Researcher: The target is a bacterial VapC45 PIN-like domain-containing protein, possibly just one domain of it: MRILLDECAPRPLKRELADYEVCTVVEMGWSGKKNGELLRLMSQEGFTILLTTDQNLRYQQNLQQAGVAVIVLVATSNKLSDLLPLMPDACSVLDKVSPGEVIEVGGS
The starting binder is a nanobody: EVQLVESGGGLVQAGESLRLSCAASGSISDLDMMGWYRQPPGKQREGVAAIYSERAVYYAESVKGRFAISKANAKNTVYLQMNSLRPEDTAVYYCKVKWSGTDYWGQGTQVTVSS

Structure prediction before any mutation:
Amino acid sequence: MRILLDECAPRPLKRELADYEVCTVVEMGWSGKKNGELLRLMSQEGFTILLTTDQNLRYQQNLQQAGVAVIVLVATSNKLSDLLPLMPDACSVLDKVSPGEVIEVGGS
Amino acid sequence: EVQLVESGGGLVQAGESLRLSCAASGSISDLDMMGWYRQPPGKQREGVAAIYSERAVYYAESVKGRFAISKANAKNTVYLQMNSLRPEDTAVYYCKVKWSGTDYWGQGTQVTVSS
Repeated sequence: MRILLDECAPRPLKRELADYEVCTVVEMGWSGKKNGELLRLMSQEGFTILLTTDQNLRYQQNLQQAGVAVIVLVATSNKLSDLLPLMPDACSVLDKVSPGEVIEVGGS
Repeated sequence: EVQLVESGGGLVQAGESLRLSCAASGSISDLDMMGWYRQPPGKQREGVAAIYSERAVYYAESVKGRFAISKANAKNTVYLQMNSLRPEDTAVYYCKVKWSGTDYWGQGTQVTVSS
């Protein structure tokens, strides 16, 4: 399982995913790619999970065809201290989600 | 084997509400997810909403803000509260659960929304 950490998410979140293969958008050289192009690149490189804080994502392409599920961390802010408490819930669903789904974690 | 019992479908006018329920058999524990899919007339089955945990939920964009998914923890029962129904919500609604990596589907319940 390869996980892509979106540019908007704090890089230190990678430490909470130590049991998985995690790359950042920056590490892959994909900064500034539009969502449709990002999905295509993820499919080509075998990424199945996009971890993001962007609640307003719009996809021009079918997530299911790309083999990608999106996990959106929803906290009061995008600061690391507000996002870290959500990571146990995010990790618990990584192997359970289906391609094509956009799962919000924390939005109650 | 997991068995699913769905209820709550029917015929309603646009703007009205319905509540669907789906009970999974009582011999199962630690479900991976519970959720709802639908198949509109002449179209492919599509996801509507799913619960993976109390704080991990999925909603299709077309229903976000109008539908609410919830779970009765003690009874392995998932509910779909459908508000502000539109004619395009007309479909057969299927309950889905995932248990130990296997998907289980309900028989489906018809929801028809007339203008």
Where is the site?

Modeller: It centres on the target's strand from E101 to V105, the helical residues D89, V93 and K96, and the loop residues V97 and S98. Numbering is sequential along each chain, with no antibody scheme. The structures and outcomes all come from prediction, and no binding has been measured.

Researcher: Each mutant is compared with the working design, the best so far. The binder's Y58, in CDR2, rests against the target's E101, V102 and I103. Does Y58V hurt binding?

Modeller: Yes, it is predicted to hurt binding, so Y58 stays. Valine still reaches V102 and I103, but neither it nor the binder's Y52 packs against E101. The smaller side chain probably covers this strand less well than a ring.

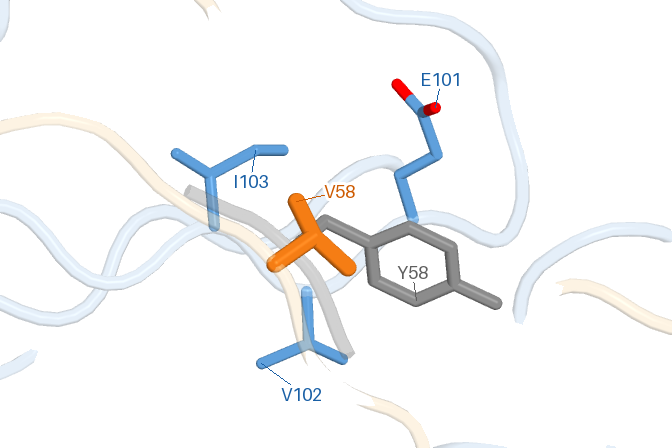
Y58V beside the target's E101, V102 and I103, with the old side chain gray, the new one orange and target residues blue. Here and below, any dashes link polar atoms that lie close in one sampled model; a bond that most other predictions lack is treated as absent in the text.

Researcher: The binder's K98, in CDR3, only grazes the target's K96. Will K98R let the binder engage the target more strongly?

Modeller: Yes, more strongly in the prediction, and K98R enters the working design. Arginine hydrogen-bonds to the target's K96 backbone and S98, and forms a salt bridge with E101. Its broad guanidinium group can serve several partners at once. That apparently outweighs losses elsewhere in the binder: D32's salt bridge to target K96, Y52's packing on V93 and Y58's on E101.

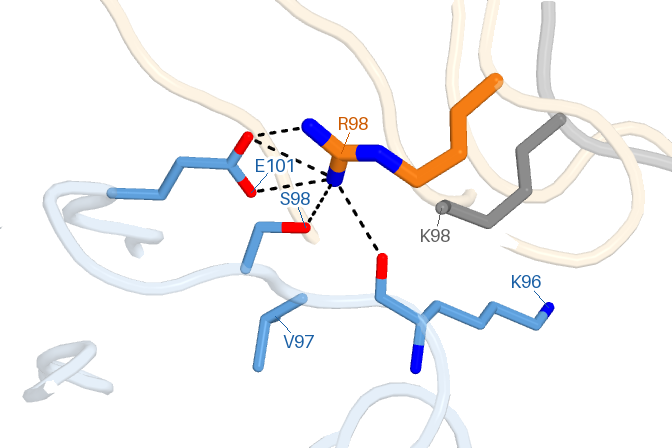
K98R with the target's K96, V97, S98 and E101.

Researcher: The binder's R55, in CDR2, lies against the target's D89 in a salt bridge, and its backbone hydrogen-bonds to that of G106. Briefly: R55S and binding?

Modeller: Impairs it greatly, as modelled, and the binder has no reliable placement. Serine is short and neutral, so it probably cannot replace a long, positive side chain beside D89.

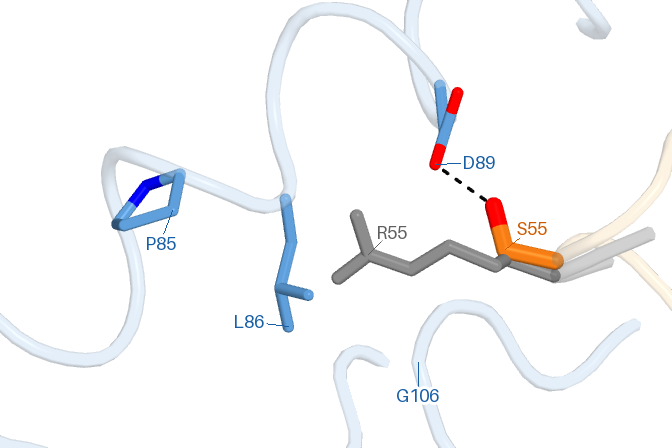
R55S with the target's P85, L86, D89 and G106.

Researcher: The binder's Y52, also in CDR2, touches the target's V97, E101 and I103, with a hydrogen bond to E101. Tell me whether Y52N affects binding.

Modeller: It seems to: predicted binding weakens sharply, with no dependable arrangement of the complex. A small, polar asparagine is probably a poor cover for this largely hydrophobic patch.

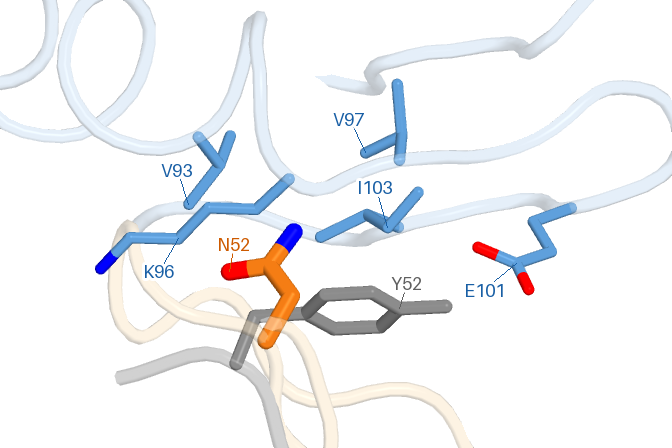
Y52N laid onto the earlier design's pose, with the target's V93, K96, V97, E101 and I103.

Researcher: Beside R55, with its links to the target's D89 and G106, the binder's A56 brushes the target's V93, I103, E104 and V105. Does R55D/A56T reduce affinity?

Modeller: Yes, it greatly reduces the expected affinity, and the binder's position becomes uncertain. Aspartate may repel D89, and branched threonine may crowd the space around alanine, but their effects cannot be separated here.

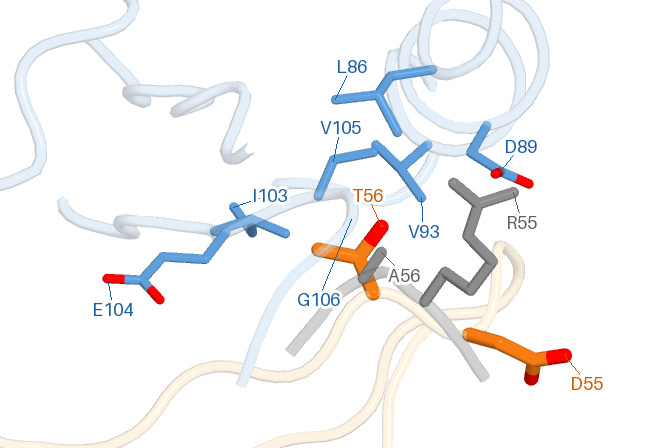
R55D/A56T laid onto the earlier design's pose, with target residues including D89, V93, I103 and G106.

Researcher: The binder's Y58 now leans on the target's V102, while R98 links to the target's K96, S98 and E101. Does Y58H/R98F hurt binding?

Modeller: Yes, it hurts predicted binding badly, leaving no trustworthy pose. Phenylalanine cannot supply arginine's charge or side-chain hydrogen bonds, which is a plausible cause, though histidine may contribute too.

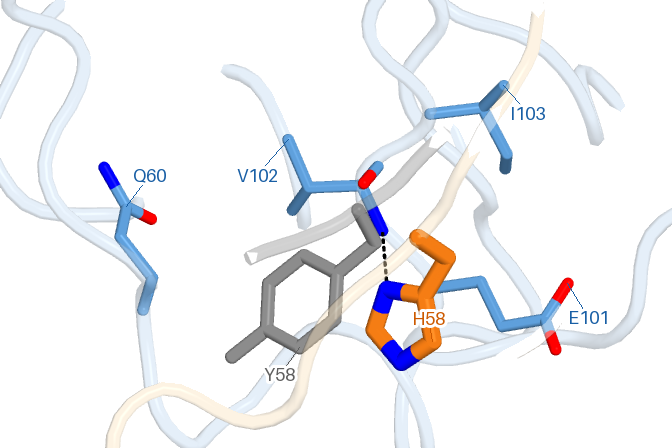
Y58H with the target's Q60, E101, V102 and I103.

Researcher: The binder's D32, in CDR1, sits against the target's K96, and Y58 against V102. Will D32N/Y58R let the binder engage more strongly?

Modeller: No, much less strongly, by the prediction. N32 still touches K96. The new arginine leaves V102 for a salt bridge with the target's E101, and the binder's Y52 regains V93, but its R98 loses the hydrogen bond to the target's K96 backbone. The two arginines may compete around E101, although neither mutation is isolated.

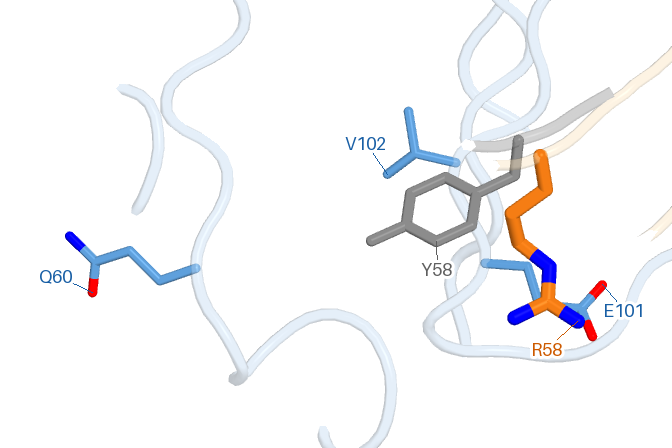
Y58R with the target's Q60, E101 and V102.

Researcher: The binder's Y52 contacts the target's V97, E101 and I103, hydrogen-bonding to E101, and Y58 contacts V102. Briefly: Y52I/Y58F and binding?

Modeller: Improves it, as computed, so both join K98R in the working design. I52 packs against the target's V93, K96 and I103, and F58 keeps V102. The binder's M33 gains contact with E101 and I103, and the binder's own K96 forms a salt bridge with E101. Isoleucine may fit the hydrophobic patch while letting neighbours approach, but the credit belongs to the pair.

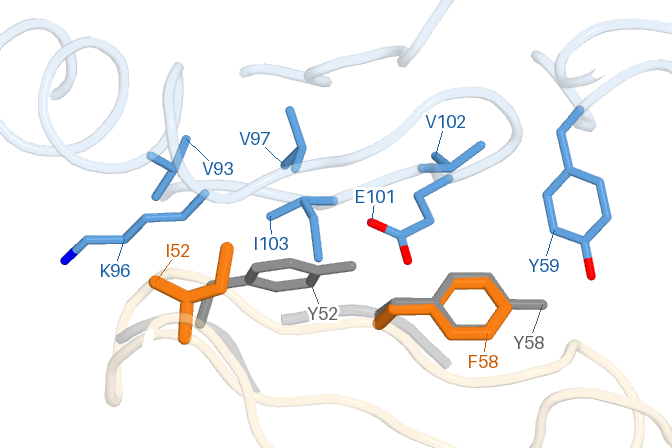
Y52I/Y58F with target residues including V93, K96, E101, V102 and I103.

Researcher: In this setting, the binder's R98 still bonds to the target's K96 backbone, S98 and E101. Tell me whether R98K affects binding.

Modeller: It seems to: modelled binding weakens greatly, and no convincing pose emerges. Lysine keeps the charge, so arginine's reach and spread of hydrogen-bond donors probably matter, as K98R also suggests.

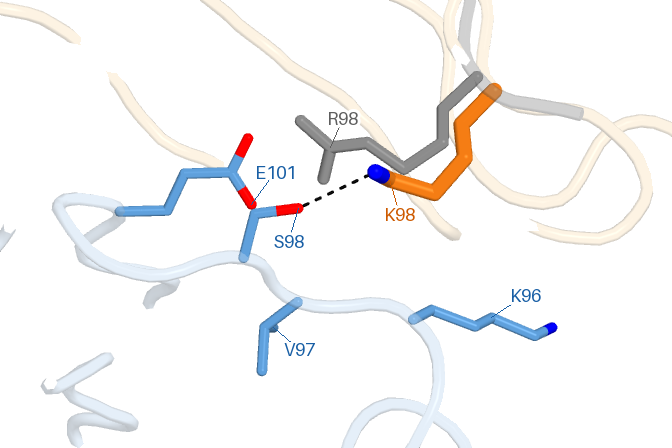
R98K with the target's K96, V97, S98 and E101.

Researcher: The binder's V57, in CDR2, makes a backbone-to-backbone hydrogen bond with the target's E104. Does V57K reduce affinity?

Modeller: No, it raises the predicted affinity, and V57K is carried forward. The backbone bond persists and nothing new appears, so the contacts don't explain the gain. A positive charge near acidic E104 might help, although K57 shows no salt bridge.

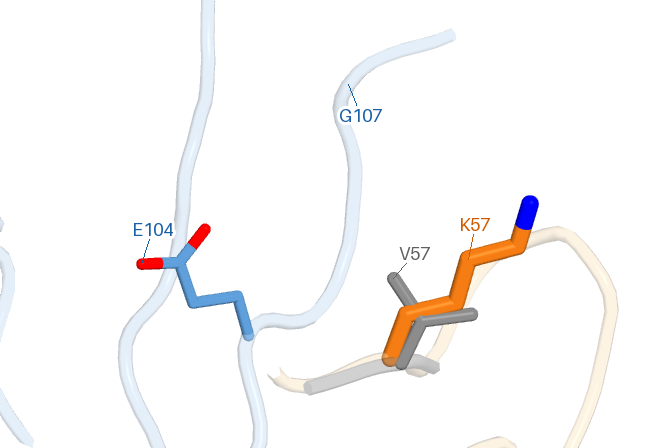
V57K with the target's E104 and G107.

Researcher: Take the binder's R98 again, with its hydrogen bonds to the target's K96 and S98 and its salt bridge to E101. Does R98N hurt binding?

Modeller: Yes, it is expected to hurt binding severely. Of those links, asparagine keeps only the one to S98. The binder's Y37 gains a hydrogen bond to E101 and its I52 reaches V97, but these apparently cannot make up for a shorter, uncharged side chain.

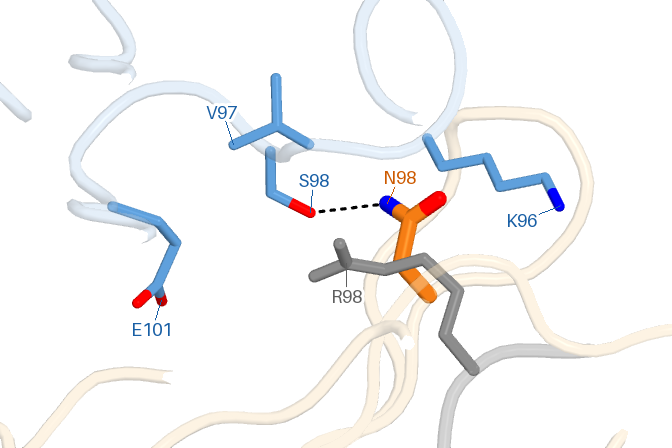
R98N with the target's K96, V97, S98 and E101.

Researcher: The binder's D32 rests on the target's K96. Will D32R let the binder engage more strongly?

Modeller: No, far less strongly, as modelled. Arginine touches K96 too, so contacts alone don't account for it. Replacing a negative charge with a positive one beside that lysine probably introduces repulsion.

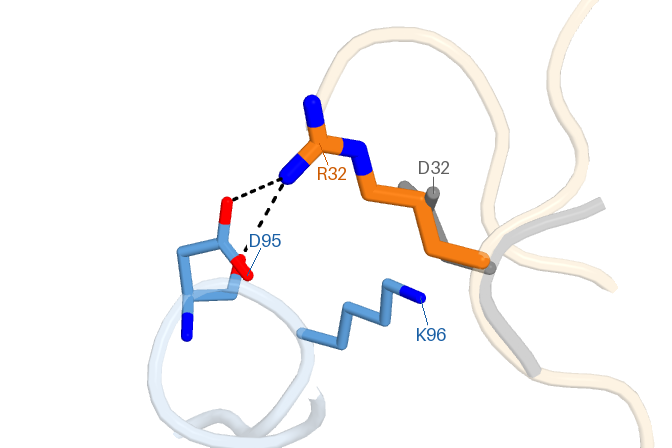
D32R with the target's D95 and K96.

Researcher: The binder's D32 and F58 meet the target's K96 and V102, respectively. Briefly: D32W/F58H and binding?

Modeller: Impairs it heavily in the prediction. Both new residues keep the same partners, leaving the cause unclear. Tryptophan removes a negative charge near lysine, and histidine puts a more polar ring against valine, so either or both could be responsible.

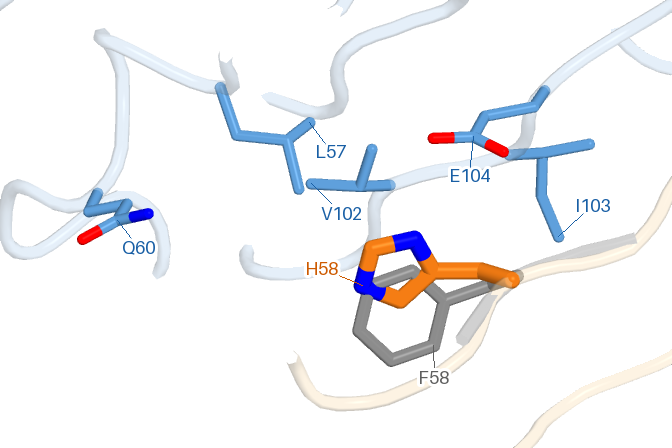
F58H with the target's L57, Q60, V102, I103 and E104.

Researcher: The binder's T102, in CDR3, has no lasting contact with the target. Tell me whether T102Q affects binding.

Modeller: It doesn't appear to: predicted binding is about the same, and T102 stays. Glutamine finds no consistent partner either, probably because this position lies outside the interface.

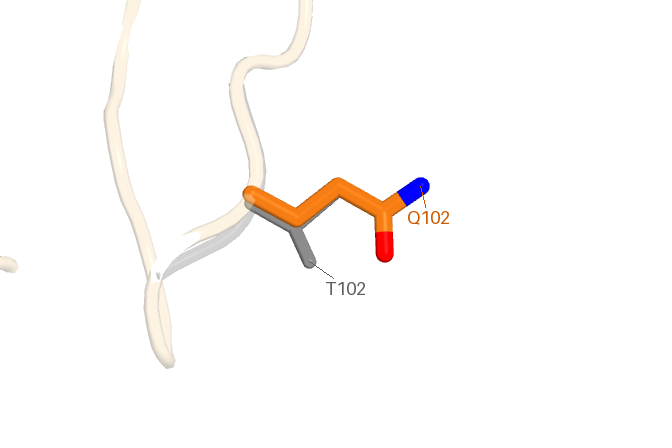
T102Q, with no target residue near enough to be drawn.

Researcher: The binder's R55 has its packing and salt bridge with the target's D89, plus the backbone bond to G106. Does R55K reduce affinity?

Modeller: No, it leaves the computed affinity about as is, and the working design keeps R55. Lysine retains the packing and the backbone bond without the salt bridge. Set beside R55S, this suggests that a long, positive side chain matters more than that particular bridge.

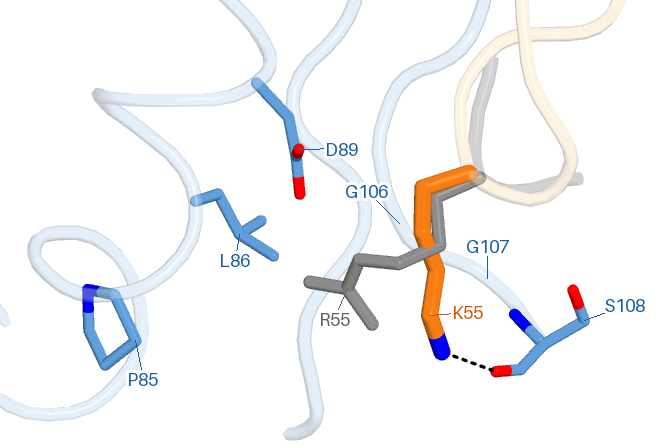
R55K with target residues including P85, L86, D89 and G106.

Researcher: The binder's A56 makes only glancing contact with the target's V93, I103, E104 and V105. Does A56N hurt binding?

Modeller: Yes, it hurts modelled binding greatly. Asparagine presses against V93 and the binder's F58 gains I103, but its R55 stops packing against D89. A larger, polar group in this mostly hydrophobic spot may push the loop out of place.

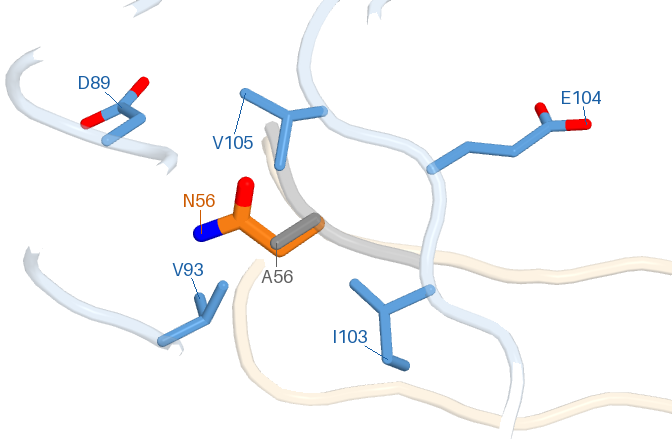
A56N with the target's D89, V93, I103, E104 and V105.

Researcher: The binder's K57 pairs its backbone with that of the target's E104. Will K57G let the binder engage more strongly?

Modeller: No, less strongly, according to the prediction. The backbone bond survives, but the binder loses the packing of M33 on E101, R55 on D89 and F58 on V102. Glycine is more flexible than valine or lysine and may loosen this stretch, besides removing the charge.

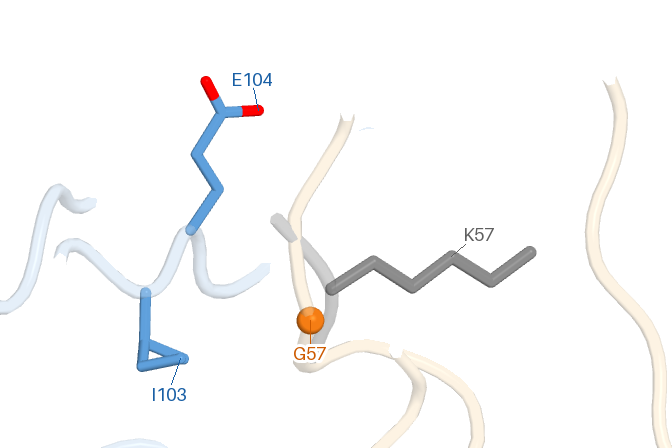
K57G with the target's I103 and E104.

Researcher: Which design comes out best overall?

Modeller: The one carrying Y52I/V57K/Y58F/K98R. It is predicted to bind far better than the starting nanobody, with a confidently modelled interface. Its sequence is: EVQLVESGGGLVQAGESLRLSCAASGSISDLDMMGWYRQPPGKQREGVAAIISERAKFYAESVKGRFAISKANAKNTVYLQMNSLRPEDTAVYYCKVRWSGTDYWGQGTQVTVSS

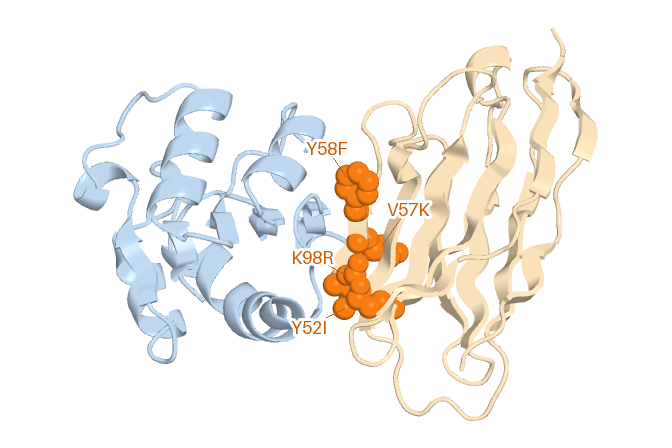
The whole final complex, with the target pale blue, the binder pale orange and the side chains that differ from the start as orange spheres.

Researcher: What does this target want from a binder?

Modeller: The predictions favor a CDR2 that runs along the target's strand, with backbone bonds from binder positions 55 and 57 to G106 and E104. On the binder, they favor arginine or lysine at 55 beside the target's D89, a small alanine at 56, and lysine over valine or glycine at 57. Isoleucine at 52 and phenylalanine at 58, supported as a pair, cover the target's hydrophobic V93, I103 and V102.

In CDR3 they favor arginine specifically at 98, tying together the target's K96 backbone, S98 and E101. The binder's M33 and K96 also meet E101, and its D32 sits against the target's K96. The framework's E61 and K64 add salt bridges to the target's R58 and E104, though no mutant probes them.

They argue against short polar residues at binder positions 52 and 55, a larger polar one at 56, glycine at 57, valine at 58, a positive charge at 32, and replacing arginine at 98, even with lysine.